Interviewer: The target is a bacterial MmcQ/YjbR family DNA-binding protein: MTPTVFRKLALSMPGAVEGAHGGHADFRAGTGGKVFASLGYPDDAWAVVKLAPEQQEMLVASAPDVFVPVKGTWGLRGNTQLRLATADTTTAKSALTMAWQGVTAKKEVPTPRKRGEGGARRA

The starting nanobody, numbered sequentially like the target, is: EVQLLESGGGEVQPGGSLRLSCAASGFTFSDNLMSWYRQAPGKQREWVSTIFIDGLTRYAESVKGRFTISRDNAKNTLYLQMSSLRAEDTAVYYCATYGGGRDVSIPPGGGYWGQGTLVTVKP

In silico complex, binder last:
Amino acid sequence: MTPTVFRKLALSMPGAVEGAHGGHADFRAGTGGKVFASLGYPDDAWAVVKLAPEQQEMLVASAPDVFVPVKGTWGLRGNTQLRLATADTTTAKSALTMAWQGVTAKKEVPTPRKRGEGGARRA
Amino acid sequence: EVQLLESGGGEVQPGGSLRLSCAASGFTFSDNLMSWYRQAPGKQREWVSTIFIDGLTRYAESVKGRFTISRDNAKNTLYLQMSSLRAEDTAVYYCATYGGGRDVSIPPGGGYWGQGTLVTVKP
Repeated sequence: MTPTVFRKLALSMPGAVEGAHGGHADFRAGTGGKVFASLGYPDDAWAVVKLAPEQQEMLVASAPDVFVPVKGTWGLRGNTQLRLATADTTTAKSALTMAWQGVTAKKEVPTPRKRGEGGARRA
Repeated sequence: EVQLLESGGGEVQPGGSLRLSCAASGFTFSDNLMSWYRQAPGKQREWVSTIFIDGLTRYAESVKGRFTISRDNAKNTLYLQMSSLRAEDTAVYYCATYGGGRDVSIPPGGGYWGQGTLVTVKP
């Protein structure tokens, strides 16, 4: 895919907005929200998605031609490079959905539809 | 509450076939990738296959050409068609997801797993 297509997919996440970080586009879960993805690291052939380490392990196993851990401590924390040239929209959308879910952390004040806490998932 | 329930396991002779099912509830099934994992006695959990949002499939090298992952979004059901079974395929098979329902966040590093279904390939 192209950077333009990746940008469109990232912005399709609920409430996502585009910003910049260190000269690279980033995508945030709302104004003032956390970054879940970016473009242009380490160069224009790549995007980054912020995943949990277990999610990274699964995606690298499932699509090693697309997903590569970021080098060093960032990669150990689950930051994952996505190779734009080999990524399709289905694979990228799945990764972006997981990254977005990860930064829209729970523990929000109870909503009218949601009765209290304790809905967190467990392995 | 995310729930995953595997079924369809059993005993089979080498070269035989089985179809596993995973009934899913408590999350937006179509918005999440789904995976199969397996764990043989005394071994670490092993990734088997992933189906991405909109139907792209990936397989571990050890099962490629023998196993087929599929999903039915209308029925919230994941499938694994296994053929040409071998003794090394003997394991408990788990379905898994790494995303949650619309109003539930996923803890970092976590996943949702079913209880598993046992597949035994006779020696």

Designer: Every structure and binding effect here is computed rather than measured.

Interviewer: Is binding lower or higher after Gly111Ala in the binder's CDR3?

Designer: Predicted binding is much higher, so Ala111 is kept. Glycine only grazes target Glu54 and Arg121, whereas alanine rests against Glu54 and hydrogen-bonds to it through its backbone. The methyl may steady the loop, although the binder shifts and loses some CDR2 packing.

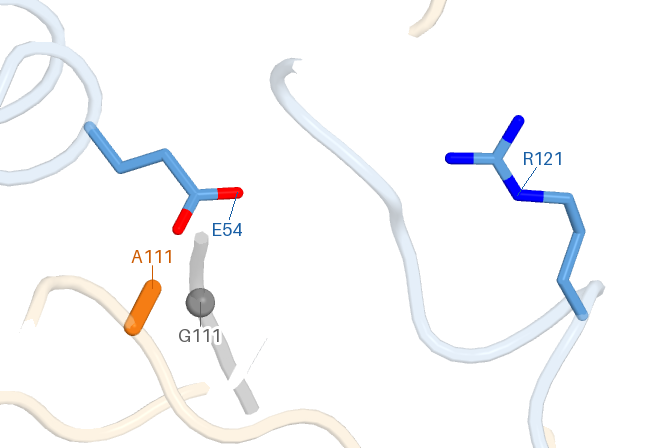
Gly111Ala is shown near target Glu54 and Arg121, with the old residue gray, the new orange and the target's residues blue. The close-ups each come from a single predicted structure, whose polar contacts are dashed; the text follows the consensus of the predictions, so the two can differ.

Interviewer: Do Gly101Asp and Gly110Ser together, both in CDR3, weaken or strengthen binding?

Designer: They weaken predicted binding sharply. Gly101 lies near target Thr97 and Gln101, and Gly110 near target Ala52, Glu54 and Gln55. The loop may need glycine's flexibility, but no reliable pose emerges, and neither substitution can be blamed alone.

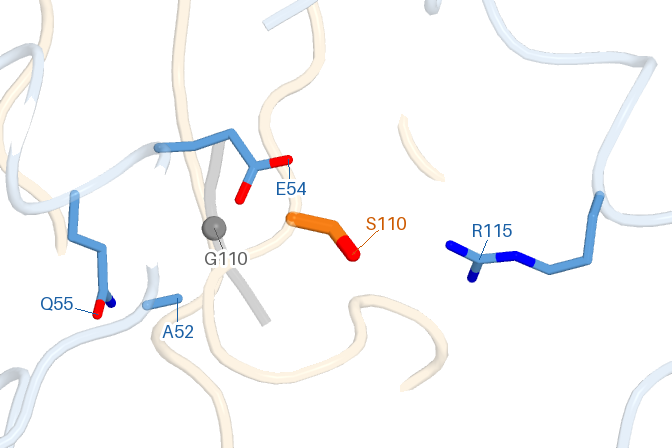
Gly110Ser is shown with target Ala52, Glu54 and Gln55.

Interviewer: Might Phe52Thr in CDR2, with Gly99Phe in CDR3, bind more poorly?

Designer: Yes, far poorer binding is expected. The pair removes a ring that meets target Ser62 and adds one where glycine skims target Gln101. The resulting pose is too uncertain to explain the loss.

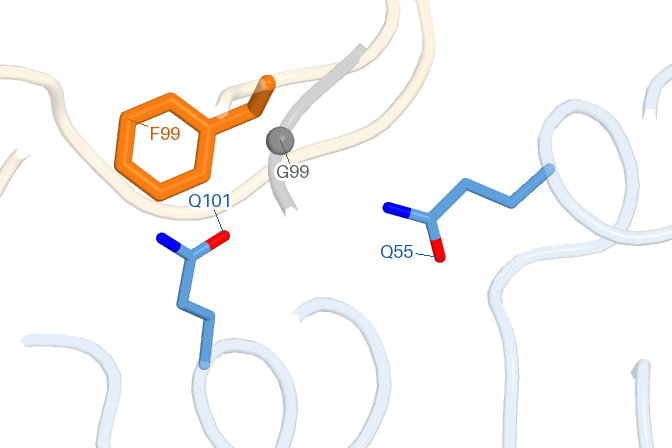
Gly99Phe is overlaid on the earlier pose, near target Gln55 and Gln101.

Interviewer: How does Ala111Tyr compare with the best design so far?

Designer: Its predicted affinity falls far short. Tyrosine still touches target Glu54 but loses the backbone hydrogen bond, and binder Tyr98 stops packing against target Gln55. Since alanine beats both glycine and tyrosine, a small side chain probably positions this backbone best.

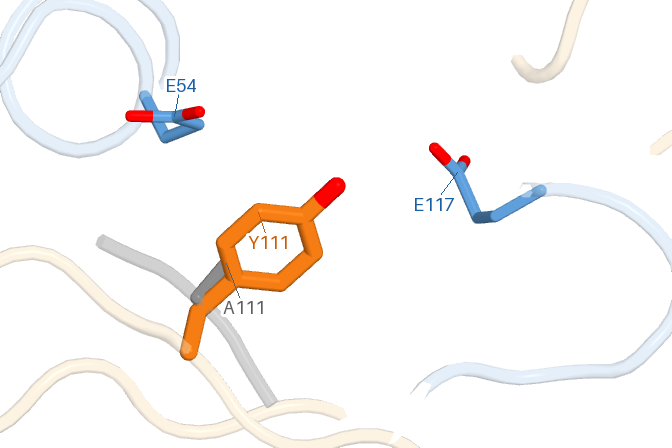
Ala111Tyr is shown with target Glu54 and Glu117.

Interviewer: Is binding lower or higher after Val104Phe in CDR3?

Designer: Higher in the predictions, making this the best design so far. Valine only brushes target Gln101, while phenylalanine lies against target Pro14, Thr97, Trp100 and Gln101, plausibly burying more surface. As the binder shifts, its Ile106 backbone also hydrogen-bonds to that glutamine.

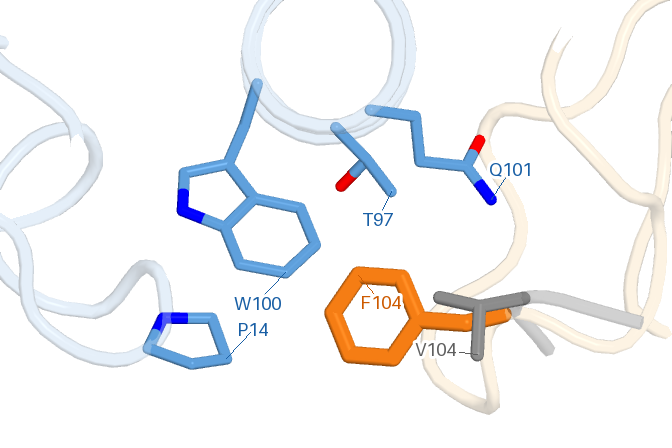
Val104Phe is shown with target Pro14, Thr97, Trp100 and Gln101.

Interviewer: Does Arg58Leu in CDR2 weaken or strengthen binding?

Designer: It greatly weakens modelled binding. Arginine forms a salt bridge with target Asp65 and a hydrogen bond to the backbone of target Ser62. Leucine's side chain can do neither, a possible explanation, though the variant has no dependable pose.

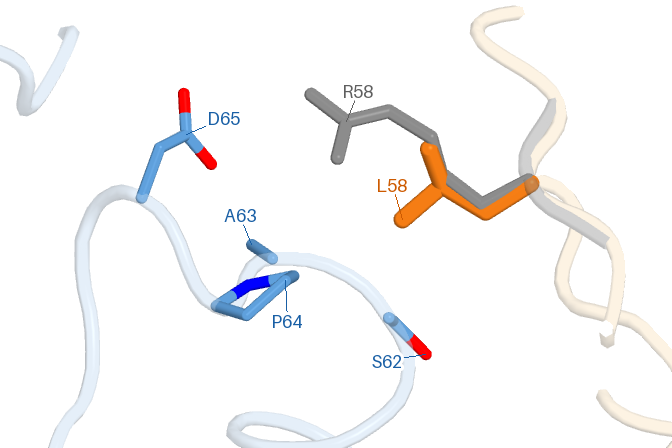
Arg58Leu is overlaid on the earlier pose, near target Ser62 and Asp65.

Interviewer: Might Leu33Trp in CDR1, with Tyr112His in CDR3, bind more poorly?

Designer: Yes, poorer binding is expected. Leucine sits against target Met58 and Met98. Tryptophan keeps Met58, loses Met98, reaches target Leu59 and hydrogen-bonds to target Ser94. Its bulk may drive the accompanying shift, which costs binder Arg58 its salt bridge. Position 112 makes no lasting contact either way, but could still contribute.

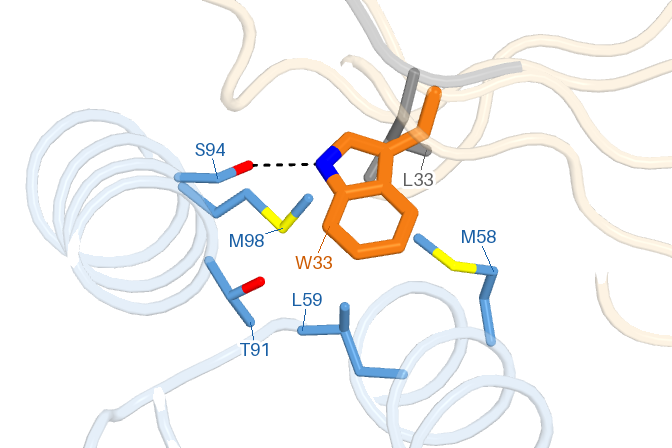
Leu33Trp is shown with target Met58, Leu59, Ser94 and Met98.

Interviewer: How does the CDR3 pair Arg102Val and Phe104Val compare with the best design so far?

Designer: It falls far below in computed affinity. Position 102 trades target Lys93 for Pro14, while position 104 keeps target Trp100 and Gln101 but loses Pro14 and Thr97. That fits the earlier advantage of phenylalanine, though losing arginine may matter too.

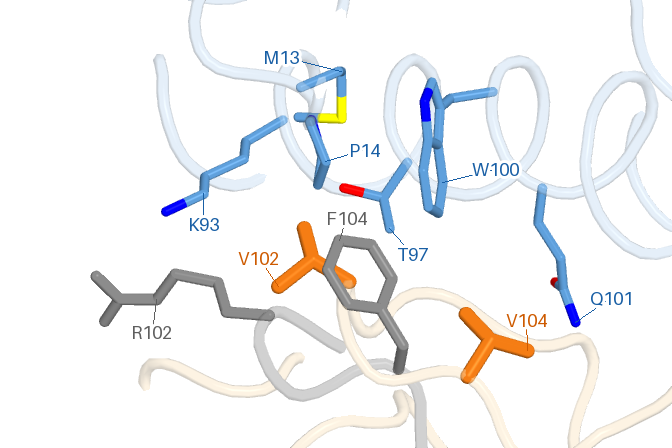
Arg102Val and Phe104Val are shown with target Pro14, Lys93, Thr97, Trp100 and Gln101.

Interviewer: Is binding lower or higher after Gly100Val with Ala111Tyr, both in CDR3?

Designer: Much lower, by prediction. Valine settles against target Met98, which glycine only skims, but Tyr111 loses alanine's hydrogen bond and close packing with target Glu54. Tyrosine is already unfavorable alone, so valine's own effect is unclear.

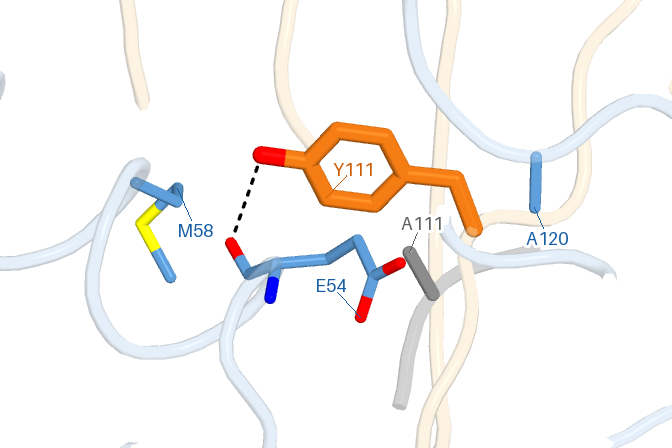
Ala111Tyr is shown with target Glu54, Met58 and Ala120.

Interviewer: Do Leu33Ile in CDR1 and Ile106Pro in CDR3 weaken or strengthen binding?

Designer: They strengthen predicted binding, and both carry forward. Ile33 keeps both target methionines. Proline replaces a backbone hydrogen bond to target Gln101 with packing, while binder Gly101 now bonds to that glutamine. Binder Tyr37 and Tyr98 reach target Glu57 and Met98 respectively, although binder Phe104 leaves target Pro14, Thr97 and Trp100. Proline may stiffen the loop usefully, but the credit belongs to the pair.

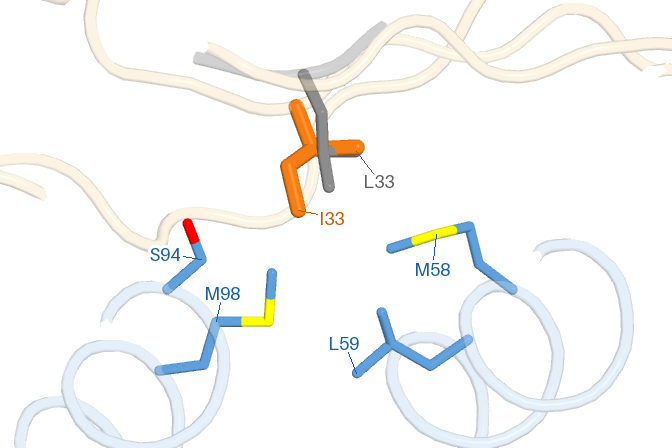
Leu33Ile is shown with target Met58, Leu59, Ser94 and Met98.

Interviewer: Might Phe52Tyr in CDR2, with Gly109Gln in CDR3, bind more poorly?

Designer: Yes, much poorer binding is expected, in a different pose. Phe52 lies against target Leu59 and Ser62, whereas tyrosine meets target Tyr41 and hydrogen-bonds to target His24. Gln109 loses glycine's backbone bond with target Glu54. Either the added hydroxyl or the lost flexibility could disfavor the earlier arrangement.

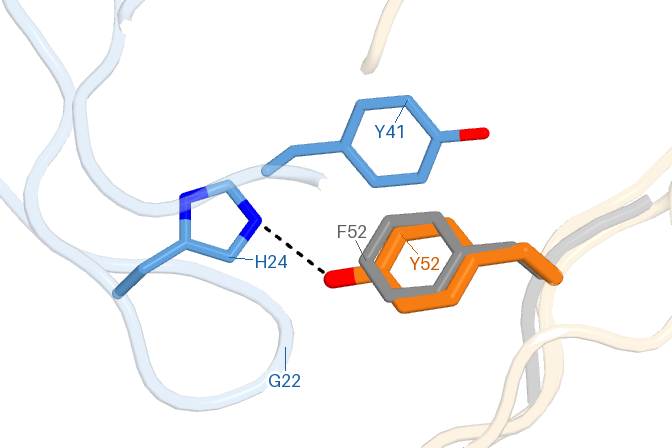
Phe52Tyr is shown near target His24 and Tyr41, with the old binder overlaid on the new pose.

Interviewer: How does Ile33Leu with Arg58Pro compare with the best design so far?

Designer: It falls short in predicted affinity. Leu33 holds target Met58 but loses Met98. Proline touches target Ser62 as arginine does, yet binder Thr50 and Ile53 lose packing against target Ser62 and Thr90 respectively. Proline may distort CDR2, though its effect isn't isolated.

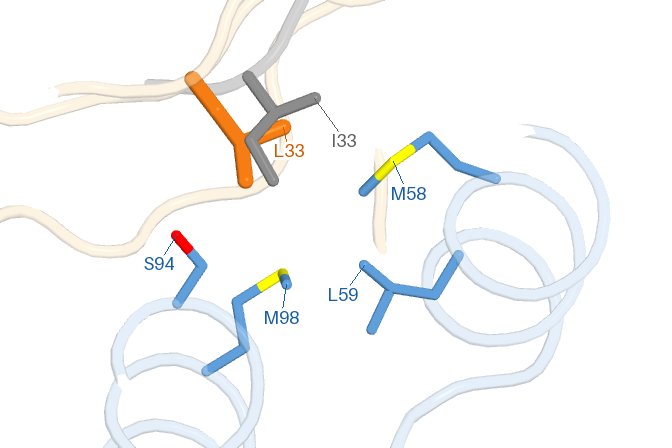
Ile33Leu is shown with target Met58 and Met98.

Interviewer: Is binding lower or higher after Phe52Ile alone?

Designer: Far lower in the predictions, with no trustworthy pose. Isoleucine is hydrophobic too, so the surface at target Leu59 and Ser62 seems to prefer phenylalanine's flat, nonpolar ring. The threonine and tyrosine variants are consistent with that.

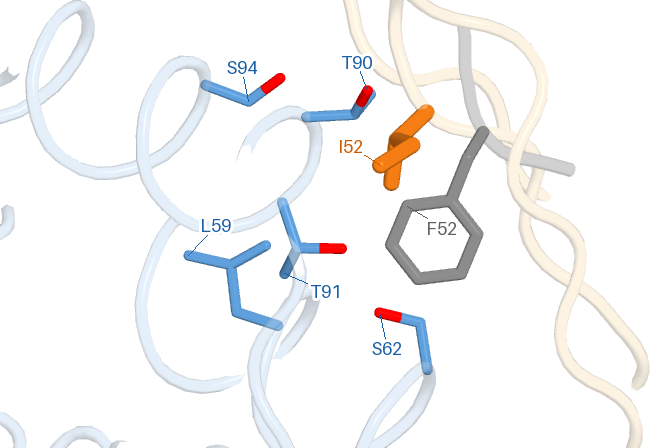
Phe52Ile is shown with target Leu59, Ser62, Thr91 and Ser94.

Interviewer: Do Arg102Glu and Pro106Leu in CDR3 weaken or strengthen binding?

Designer: They weaken computed binding. Arg102 only grazes target Gln101, whereas glutamate forms a salt bridge with target Lys93. Leu106 swaps packing for a backbone bond to Gln101, and binder Phe104 regains packing. Those gains may be outweighed as binder Ile33, Tyr37 and Gly101 lose their links to target Met98, Glu57 and Gln101 respectively.

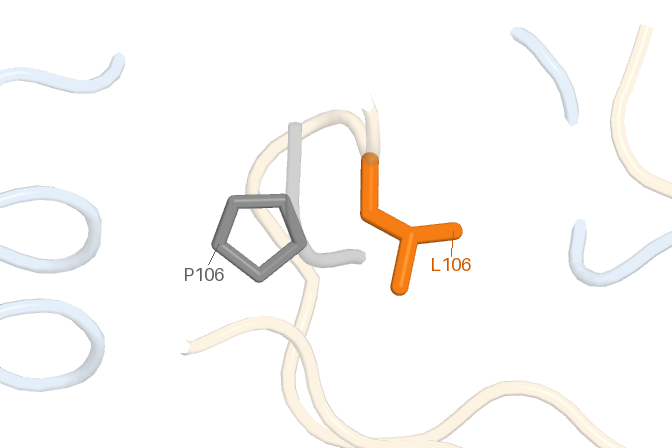
Pro106Leu is shown with the old binder overlaid on the new pose and no target residue near enough to draw.

Interviewer: Might Tyr98Ala with Gly101Ser, both in CDR3, bind more poorly?

Designer: No, predicted binding is similar, and the best design so far stays. Alanine loses target Glu54 and Met98 but retains Met58 and Gln55, including the backbone bond to Gln55. Serine preserves glycine's backbone bond to target Gln101. These backbones may matter more than the ring, though contacts gained elsewhere could compensate.

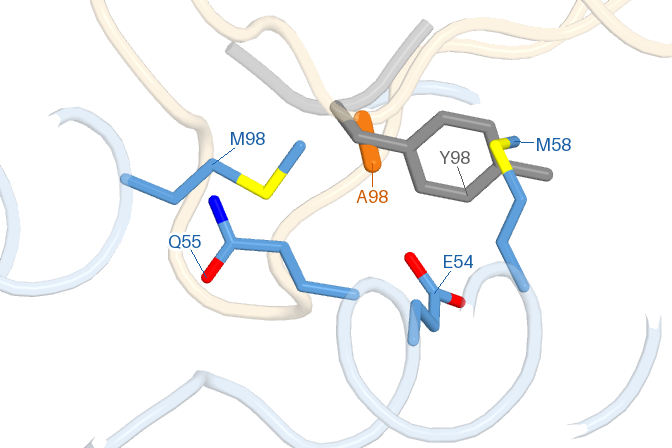
Tyr98Ala is shown with target Glu54, Gln55, Met58 and Met98.

Interviewer: How does Gly110Lys in CDR3 compare with the best design so far?

Designer: Its expected affinity is far lower. Like glycine, lysine only brushes target Ala52 and Glu54, forming no salt bridge. The binder shifts, its Tyr37 leaving target Glu57 and its Tyr98 leaving target Glu54 and Met98. Taken with the serine variant, this suggests the loop needs glycine here.

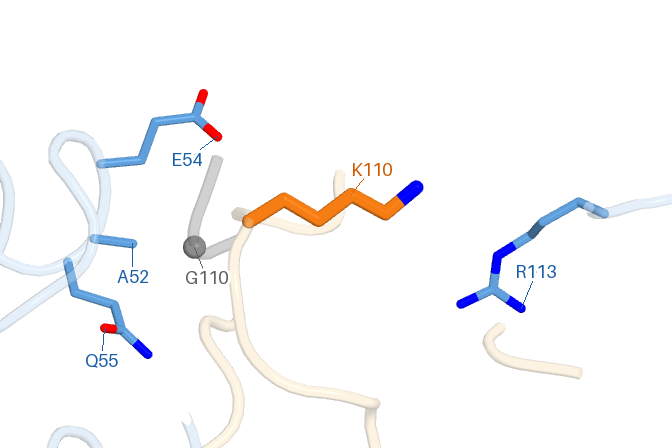
Gly110Lys is shown with target Ala52, Glu54 and Gln55.

Interviewer: Which design is best overall?

Designer: The one carrying Leu33Ile, Val104Phe, Ile106Pro and Gly111Ala, with a confidently modelled interface and far better predicted binding than the start: EVQLLESGGGEVQPGGSLRLSCAASGFTFSDNIMSWYRQAPGKQREWVSTIFIDGLTRYAESVKGRFTISRDNAKNTLYLQMSSLRAEDTAVYYCATYGGGRDFSPPPGGAYWGQGTLVTVKP

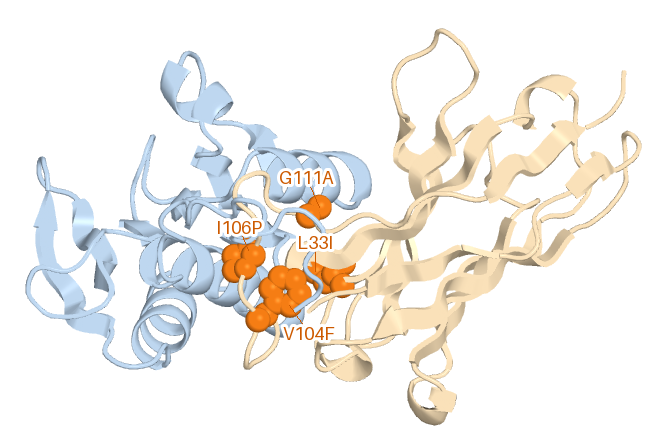
The whole complex is shown with the target pale blue, the binder pale orange and the substituted side chains as orange spheres.

Interviewer: What does this target want from a binder?

Designer: The predictions favor nonpolar packing against its helices: a medium aliphatic residue such as binder Ile33 against target Met58 and Met98, and binder Phe52 against target Leu59 and Ser62. They also favor CDR3 backbone hydrogen bonds, from positions 109 and 111 to target Glu54, from 98 to target Gln55, and from 100 and 101 to target Gln101. Framework Arg45 and Trp113 help hold target Glu54.

On the binder, that argues for alanine at 111, glycine at 109 and 110, and Pro106 alongside Ile33. Arg58 and Phe104 are favored too, although their earlier contacts largely fade in the final pose. The predictions discourage bulk at 110 or 111, replacing Phe52, and adding a salt bridge at the expense of existing packing.